Scientist: The target is the flagellar protein FliT from Halomonas: MEYGGEPIGQQALVEYYEALLSRTRHMLSAARDADWPALIDQESTYLVLVEQLAALEAGHPLDAEHRARKATLLEEILENDLEIRTRLIERRDELSELIGAAQRQRKLHRAYDVGEPGHPGQGSRAR

The starting antibody Fv, with heavy chain (HC) and light chain (LC) each numbered sequentially, is: VH: QITLKESGPTLVKPTQTLTLTCTFSGFSKEAAVPRKSWIRQPPGKALEWLASIGLFGLKSYNPSLKSRLTVTKDTSKNQVVLTMTNMDPVDTATYYCARDKSNYFAYWGQGTLVTVSS VL: DIQMTQSPSSLSTSVGDRVTITCRASQDISKRLAWYQQKPGKAPKLLIYDASTKQSGVASRFSGSGSGTDFTFTISSLQPEDVATYFCQQARNNLKTFGQGTKLEIK

Structure prediction before any mutation:
């Protein structure tokens, strides 16, 4: 049982959660600006902080006040992560729609160009 | 762009229950209800935080008022609702809804004055 | 829990003067402090967060400094539109305690 001394006390553990939250704000800013390279660069730092925090938390019970603060911090981290993920999915769907349109156009060109006797019907194998 | 608007009664009698609704808009396609806080300000006095409710339903209350407060949300209506029981004239204040981000409040509603008197 | 004490409670000064308002926390809050401006009949407006970071769109004459328990808000050159009440607020814990405010007036 740690009594709030070294290596860290309860407030210091909460401060690690605050640092994690700060990282997600930077990631969210990058996502809002569509700066995907910046977002990717920040993800590795974020994951390192998550690993460090998991290890530190195992040895540090929190009282009711610090547990409440941790819960609020975690909810806000997840809130930011959700918006980041939503923006990433939106971008991926845009790209997939453009790729899908190009693929459908290639399938149409292939279907019109193919006159082989062995090709069943007019369709591609996409059915 | 985020907008917030408080609605509810402007006059309440002592002992009655106050119910206030915060209606908001302008959030993006992500999750529907980012954390909101209720804050009040008696005339000429300091702001006082009352309660918060977050995206996943985490509730927080000012400990000095906790027994009198309930905060809920309705994600389908973009609303957060505050209920405060046993109103007293000292509870006369302007009540605000604000977007709570990292315990800072960058976006506020216009506020609604609630007067508690006989 | 964490109490915030502002000084002075009111201040009257001239256009162009430097204005300094202080805020003291009853315990260490690191840099977790905000400054708000409130004009009569309006909601507060966030000016400064994390002790010294200006909110987007806030005039350059507004600044904040400090850490721990002692914090300072400064208007480098008072403008007529800066007449308002100014509040500090700690963001260290979930209680989000506000200072009592400083009413700023022009002589």
């Amino acid at each position: 049982m740690e009594y709030g001394g070294e290596p860290i006390g309860q407030q210091a553990l909460v401060e690690y959660y605050e640092a994690l939250l700060s990282r997600t704000r930077h990631m969210l800013s990058a996502a809002r600006d569509a700066d995907w390279p910046a977002l990717i660069d920040q993800e590795s730092t974020y994951l390192v902080l998550v690993e460090q925090l998991a290890a530190l938390e195992a040895g540090h019970p929190l009282d009711a006040e610090h547990r409440a603060r941790k819960a609020t911090l975690l909810e806000e981290i997840l809130e930011n992560d959700l918006e980041i993920r939503t923006r990433l999915i939106e971008r991926r769907d845009e790209l997939s729609e453009l790729i899908g349109a190009a693929q459908r156009q290639r399938k149409l060109h292939r279907a019109y160009d193919v006159g082989e006797p062995g090709h069943p019907g007019q369709g591609s194998r996409a059915r | 762009q985020i907008t917030l608007k408080e609605s509810g009664p402007t006059l309440v009698k002592p002992t009655q229950t106050l119910t206030l609704t915060c209606t908001f808009s302008g959030f993006s396609k992500e999750a529907a209800v980012p954390r909101k806080s209720w804050i009040r300000q008696p005339p000429g006095k300091a702001l006082e935080w009352l309660a918060s409710i977050g995206l996943f339903g985490l509730k927080s209350y000012n400990p000095s008022l906790k027994s009198r407060l309930t905060v809920t949300k309705d994600t389908s209506k973009n609303q957060v609702v505050l209920t405060m029981t046993n109103m007293d004239p000292v509870d006369t204040a302007t009540y605000y809804c604000a977007r709570d981000k990292s315990n800072y409040f960058a976006y506020w509603g216009q506020g609604t004055l609630v007067t508690v008197s006989s | 829990d964490i109490q915030m004490t502002q000084s002075p409670s009111s201040l009257s000064t001239s256009v162009g003067d430097r204005v300094t308002i202080t805020c003291r926390a009853s315990q260490d809050i690191s840099k977790r402090l905000a400054w708000y401006q409130q004009k009569p009949g309006k909601a507060p407006k966030l000016l400064i967060y994390d002790a010294s970071t200006k909110q987007s769109g806030v005039a350059s004459r507004f600044s904040g400094s400090g850490s721990g328990t002692d914090f300072t808000f400064t208007i480098s050159s008072l403008q007529p539109e800066d007449v308002a009440t100014y509040f500090c607020q700690q963001a260290r814990n979930n209680l989000k305690t506000f200072g009592q405010g400083t009413k700023l007036e022009i002589k």

Colleague: Every structure and outcome here is predicted, and none comes from a measurement.

Scientist: The first step puts phenylalanine in place of HC Glu30, isoleucine in place of HC Pro34 and tyrosine in place of HC Ser60. Does that improve binding?

Colleague: No, it is a predicted regression, so the starting design remains the template, the best so far. HC Glu30 sits near the like charge of target Glu83, HC Pro34 grazes target Glu79, and HC Ser60 has no steady contact. Despite removing a possible repulsion, the variant cannot be placed reliably on FliT, and no single replacement can be blamed.

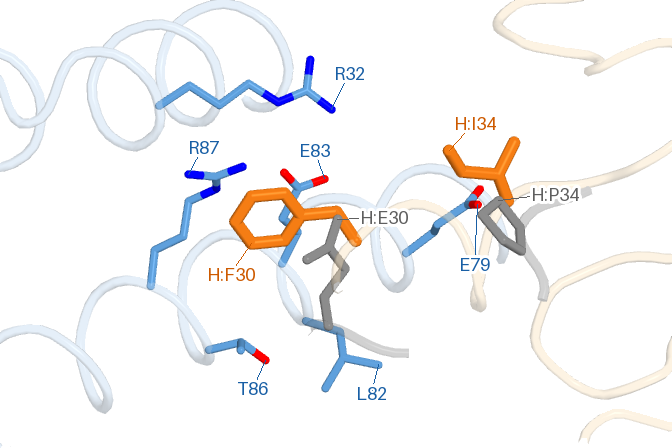
Phenylalanine in place of HC Glu30 and isoleucine in place of HC Pro34, with old side chains gray, new ones orange, and target residues, including Glu79 and Glu83, blue. These views use one predicted model apiece and draw its polar contacts as dashes; only those that persist from model to model count as bonds in the text.

Scientist: Does binding rise with valine in place of LC Asn94?

Colleague: No, it is predicted to fall sharply. This CDR-L3 asparagine hydrogen-bonds to target Thr72 and the backbone of target Ala68, and rests against target Arg69. Valine's side chain cannot make those bonds, which may be why the variant finds no dependable position.

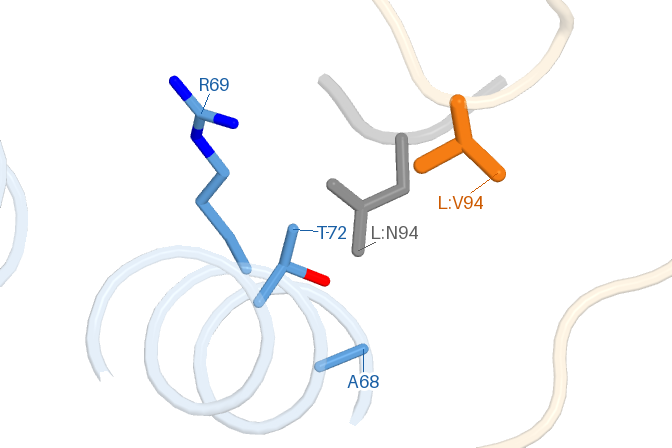
Valine in place of LC Asn94, with target Ala68, Arg69 and Thr72.

Scientist: Is the binder improved by lysine in place of HC Gly57?

Colleague: It appears not; modelled binding is far worse. The glycine, in CDR-H2, only brushes target Glu75. Lysine might seem a good partner for that acid, but the binding arrangement becomes uncertain. Perhaps the loop has no room for a side chain here.

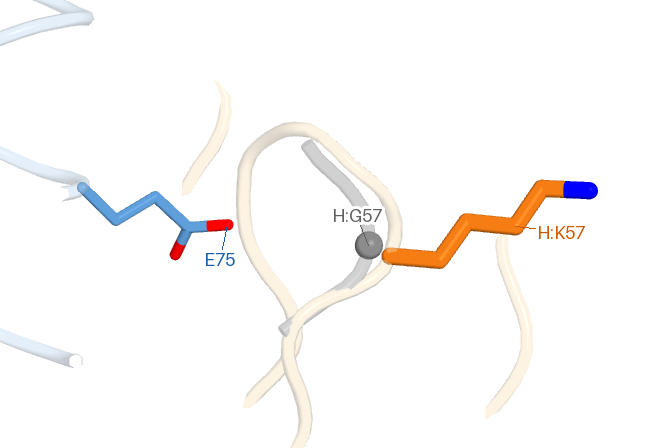
Lysine in place of HC Gly57, with target Glu75.

Scientist: How would glutamine in place of LC Asn93 change the interaction?

Colleague: It is expected to strengthen it, and this variant becomes the template. The CDR-L3 asparagine hardly reaches target Glu65 and Arg69, whereas glutamine, one carbon longer, settles against that glutamate. The added reach probably helps, although HC Lys29 loses its salt bridge to target Glu90.

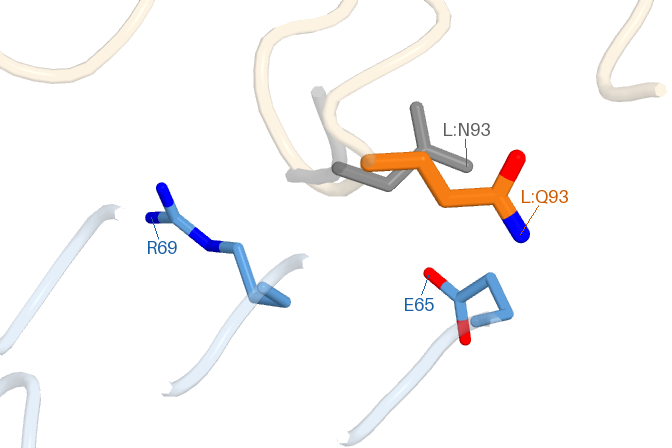
Glutamine in place of LC Asn93, with target Glu65 and Arg69.

Scientist: Does lysine in place of HC Arg35 outperform the new template?

Colleague: No, it is predicted to underperform. The CDR-H1 arginine lies against target Thr72 and forms a salt bridge with target Glu76. Lysine has only a backbone hydrogen bond with target Glu79. The binder shifts, and HC Lys101 gains a hydrogen bond to target Asn80, but HC Ser102 loses its backbone bond with target Glu76 and LC Gln93 leaves target Glu65. Positive charge alone seems insufficient here.

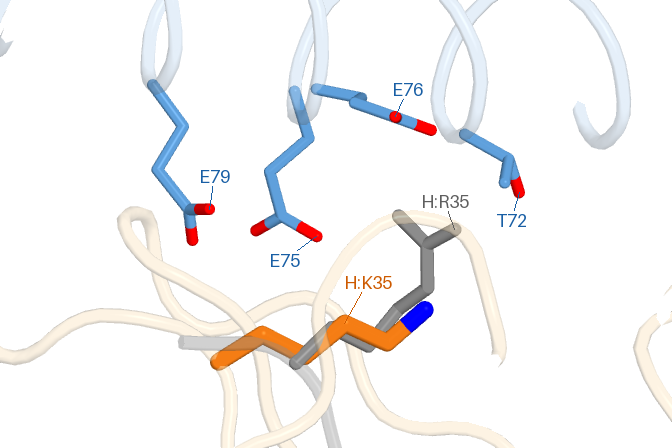
Lysine in place of HC Arg35, with target Thr72, Glu76 and Glu79.

Scientist: Is arginine in place of HC Gly57 an improvement?

Colleague: No, a large regression in computed binding. Glycine's faint contact with target Glu75 gives way to a complex with no clear arrangement. As with lysine, any attraction to the acid apparently fails to pay for the bulk.

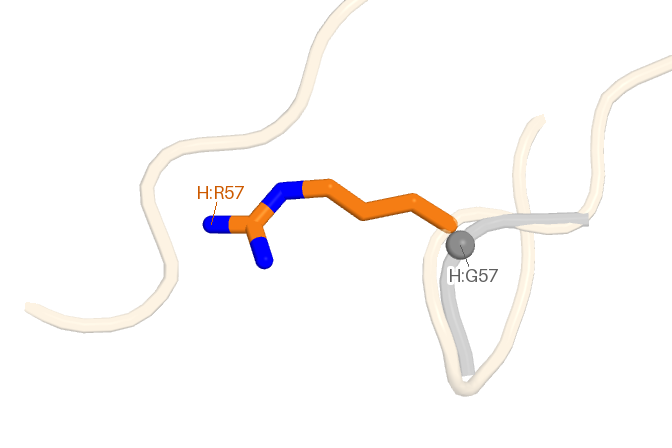
Arginine in place of HC Gly57.

Scientist: Take tryptophan in place of HC Ser28, with histidine in place of both HC Arg35 and HC Leu55. Does binding rise?

Colleague: No, predicted binding falls steeply. HC Ser28 has no stable contact, but HC Arg35 pairs with target Glu76, and HC Leu55 leans on target Glu79 and shares a backbone hydrogen bond with target Glu75. The variant has no trustworthy placement. Histidine, mostly uncharged, is probably a poor stand-in for arginine, though the three effects cannot be separated.

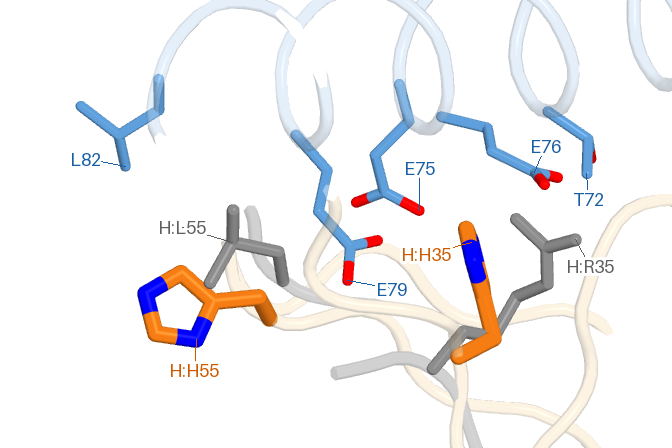
Histidine in place of HC Arg35 and HC Leu55, with target Thr72, Glu75, Glu76 and Glu79.

Scientist: Is the binder improved by aspartate in place of HC Leu58?

Colleague: It appears not; binding worsens greatly in the prediction. This CDR-H2 leucine nestles against target Ala71 and Glu75, and with aspartate no reliable fit emerges. A likely reason is that it trades a nonpolar surface for a negative charge beside a glutamate.

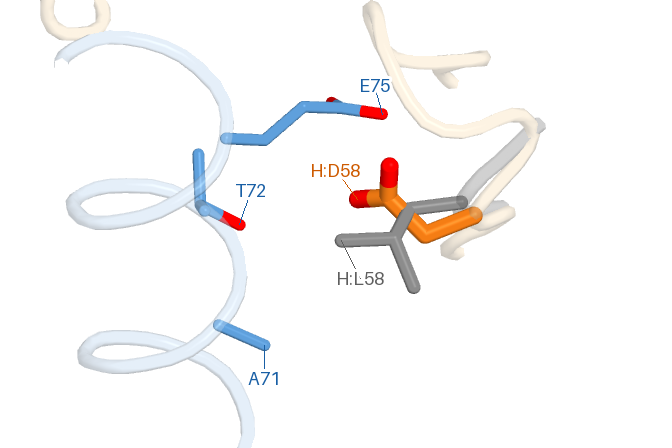
Aspartate in place of HC Leu58, with target Ala71, Thr72 and Glu75.

Scientist: What would serine in place of HC Gly57 do to the interaction?

Colleague: It is predicted to weaken it severely. The binder's position is again unresolved, and glycine's slight touch on target Glu75 doesn't explain that. Since even a small, neutral residue fails, the loop may need a backbone shape or close approach that only glycine allows.

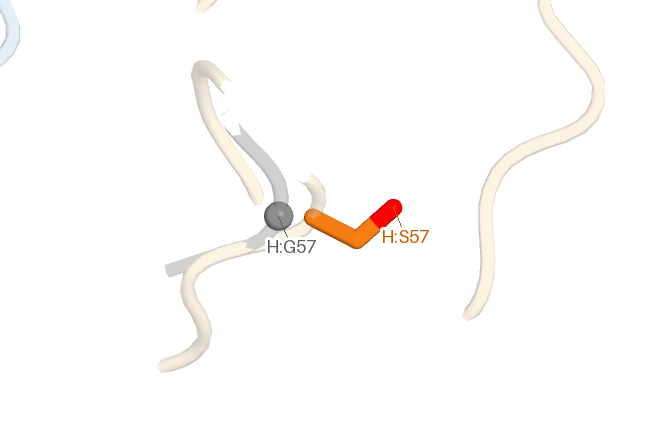
Serine in place of HC Gly57.

Scientist: Suppose tyrosine goes in place of HC Leu58, HC Lys101 and LC Arg32 together. Does that outperform the template?

Colleague: Yes, in predicted binding it does, and all three replacements carry forward. HC Lys101, in CDR-H3, sits near the like charge of target Arg32; its tyrosine hydrogen-bonds to target Arg25 and lies against both that residue and target Glu76. LC Arg32, in CDR-L1, similarly faces target Arg69; its tyrosine hydrogen-bonds to target Gln11 and Glu18 and rests on target Glu18 and Arg69. HC Tyr58, unlike the leucine, holds no steady contact.

The binder also shifts, giving HC Arg35 a salt bridge to target Glu75 and costing LC Asn94 its hydrogen bonds. Relief of charge repulsion may contribute, but this step cannot apportion the credit.

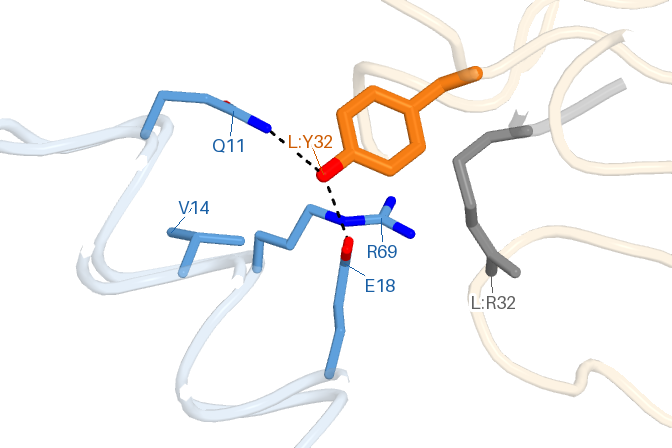
Tyrosine in place of LC Arg32, with target Gln11, Glu18 and Arg69.

Scientist: Does glycine in place of LC Ala91 represent an improvement?

Colleague: Yes, a predicted improvement, and it joins the template. Either residue at this CDR-L3 position makes a backbone hydrogen bond with target Arg69, so the local contact doesn't explain the gain. Losing the methyl group may let the binder resettle. HC Tyr58 now meets target Ala71, and both it and HC Gly57 gain backbone hydrogen bonds with target Glu75. Meanwhile HC Leu55 lets go of that glutamate, and HC Pro34 eases off target Glu79.

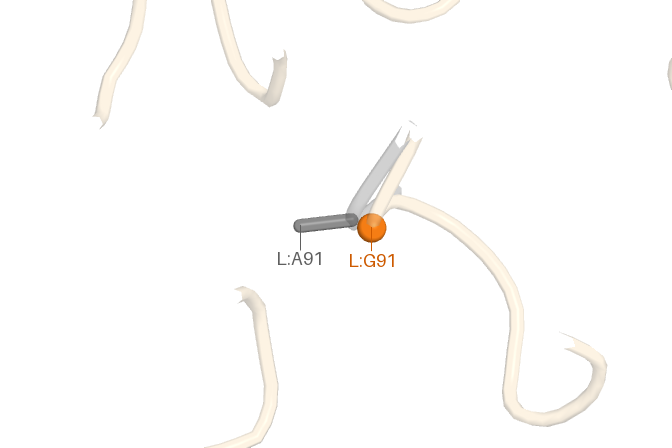
Glycine in place of LC Ala91.

Scientist: Does binding rise with glutamate in place of HC Asp100?

Colleague: No, it is computed to drop a long way. The CDR-H3 aspartate only skims target Glu76, yet the variant has no convincing placement. The contacts don't account for this; possibly the shorter acid helps maintain the loop's shape.

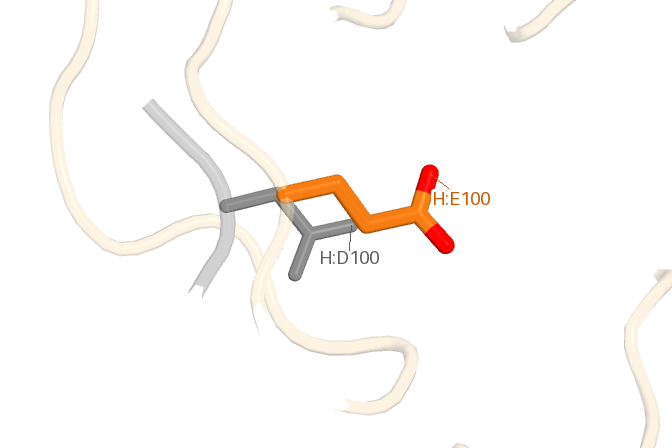
Glutamate in place of HC Asp100.

Scientist: Is the binder improved by lysine in place of HC Tyr101, restoring the starting residue?

Colleague: It appears so in the predictions, and the template takes the lysine. It keeps tyrosine's backbone hydrogen bond with target Arg25 and adds a salt bridge to target Glu76, which also gains a hydrogen bond from HC Ser102. In this setting, a positive charge seems to suit that acid better than an aromatic ring does. A successful combination can thus include a replacement worth undoing.

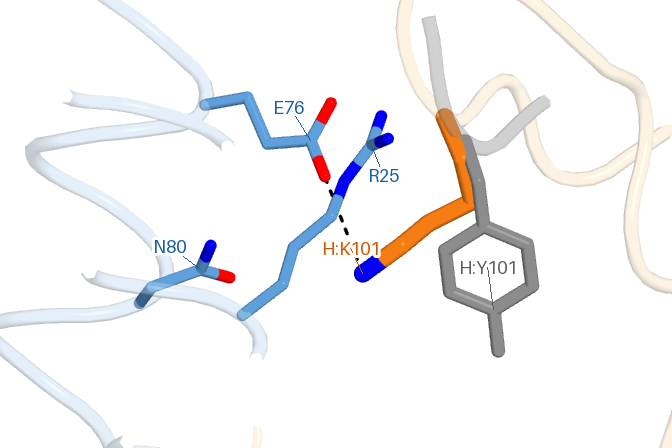
Lysine in place of HC Tyr101, with target Arg25, Glu76 and Asn80.

Scientist: How would serine in place of LC Asn94 change the interaction?

Colleague: It is expected to weaken it. In this template, the asparagine hydrogen-bonds to target Arg69, Thr72 and the backbone of Ala68. Serine has only a backbone hydrogen bond with target Glu65. Although polar, it is probably too short to span the same partners.

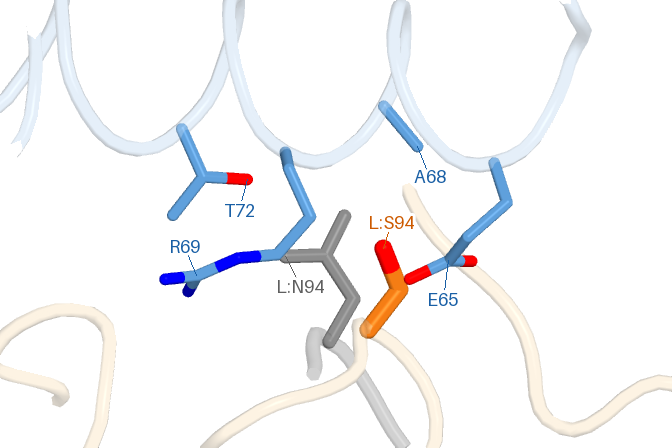
Serine in place of LC Asn94, with target Glu65, Ala68, Arg69 and Thr72.

Scientist: Consider histidine in place of HC Arg99, serine in place of HC Tyr104 and tryptophan in place of LC Asn94. Does that beat the template?

Colleague: No, it is predicted to underperform badly. HC Arg99 forms a salt bridge with target Glu79, HC Tyr104 lightly touches target Arg25, and LC Asn94 holds the hydrogen bonds just described. The variant's orientation is uncertain. Losing the charge pair and crowding the asparagine's site could both hurt, but neither effect is isolated.

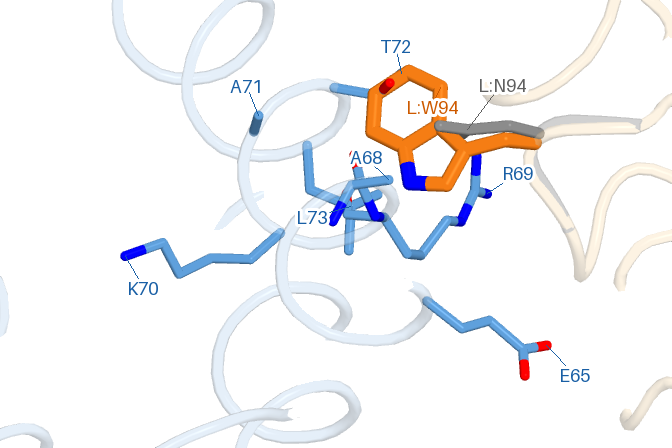
Tryptophan in place of LC Asn94, with target residues including Ala68, Arg69 and Thr72.

Scientist: Is it an improvement to have tyrosine in place of both HC Gly54 and HC Ser102, plus alanine in place of LC Arg92?

Colleague: No, a major predicted regression. HC Gly54 just reaches target Glu75, HC Ser102 hydrogen-bonds to target Glu76, and LC Arg92 forms salt bridges with target Glu15 and Glu18. With the replacements, no well-defined complex emerges. Large rings may not fit where small residues sit, and alanine cannot pair with acids, but their shares of the loss are unknown.

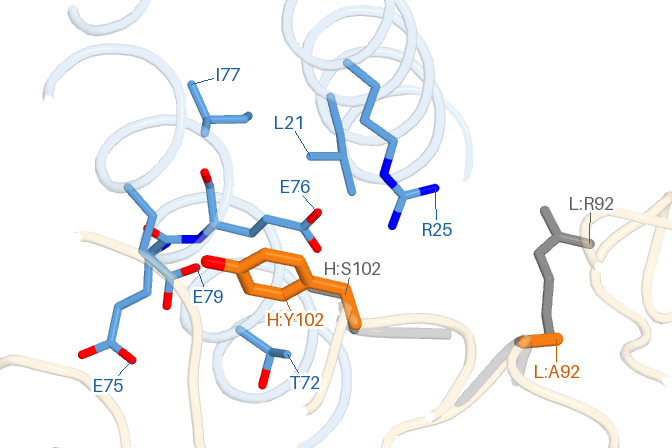
Tyrosine in place of HC Ser102 and alanine in place of LC Arg92, with target residues including Arg25, Thr72 and Glu76.

Scientist: Does binding rise with arginine back in place of LC Tyr32?

Colleague: No, modelled binding falls heavily, so tyrosine stays. It lies against target Glu18 and hydrogen-bonds to it, while arginine brings a positive charge close to target Arg69. Elsewhere, HC Lys101 loses its bonds with target Arg25 and Glu76, and the salt bridge of HC Arg35 moves from target Glu75 to Glu76. This single replacement isolates the tyrosine's value, which plausibly combines useful contact with avoided repulsion.

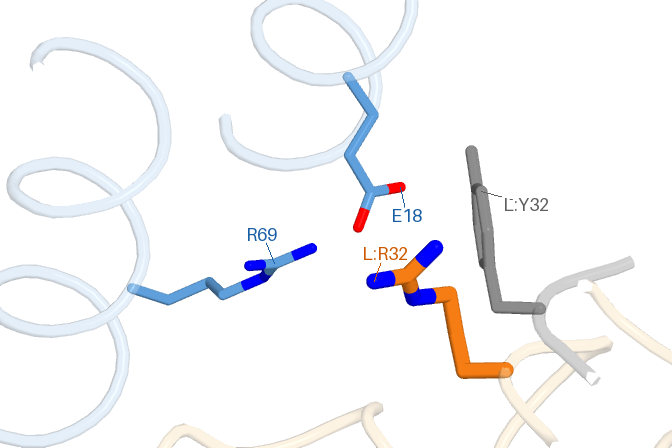
Arginine in place of LC Tyr32, with target Glu18 and Arg69.

Scientist: Which design ranks best overall?

Colleague: The one with tyrosine in place of HC Leu58 and LC Arg32, glycine in place of LC Ala91 and glutamine in place of LC Asn93. It is predicted to bind far better than the start, with a confidently modelled interface. Its sequence is: VH: QITLKESGPTLVKPTQTLTLTCTFSGFSKEAAVPRKSWIRQPPGKALEWLASIGLFGYKSYNPSLKSRLTVTKDTSKNQVVLTMTNMDPVDTATYYCARDKSNYFAYWGQGTLVTVSS VL: DIQMTQSPSSLSTSVGDRVTITCRASQDISKYLAWYQQKPGKAPKLLIYDASTKQSGVASRFSGSGSGTDFTFTISSLQPEDVATYFCQQGRQNLKTFGQGTKLEIK

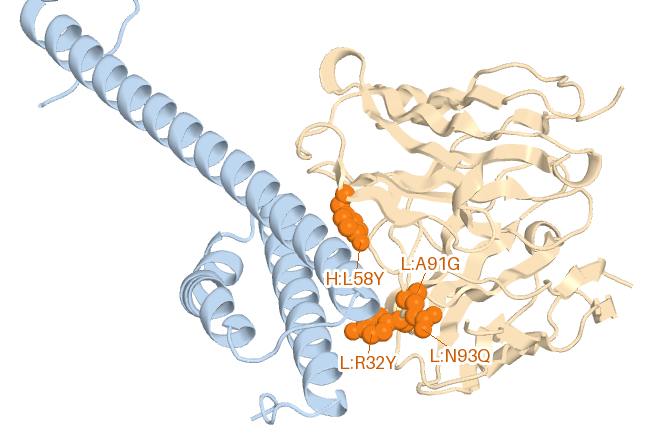
The whole final complex, with the target pale blue, the binder pale orange and the side chains that differ from the start as orange spheres.

Scientist: What does this target want from a binder?

Colleague: The predictions favor positive side chains matched to the glutamates on its helices. HC Arg35 pairs with target Glu75, HC Lys101 with target Glu76, HC Arg99 with target Glu79, and LC Arg92 with target Glu15 and Glu18. Nonpolar and aromatic residues, HC Leu55, Phe56 and Tyr58, cover the target's helix from Ala68 to Glu79. Several of these roles rest on modelled contacts and are not isolated by any single replacement.

Around target Arg69, the predictions favor neutral side chains that can hydrogen-bond, namely LC Tyr32 and Asn94, with LC Gln93 preferred to the shorter asparagine. They also favor glycine at HC 57 and LC 91, and aspartate at HC 100, perhaps for loop shape.

They argue against arginine at LC 32, aspartate at HC 58, a side chain at HC 57 and giving up the amide at LC 94. Even replacements that keep the charge, lysine at HC 35 and glutamate at HC 100, lower predicted binding, so length and shape appear to matter alongside charge.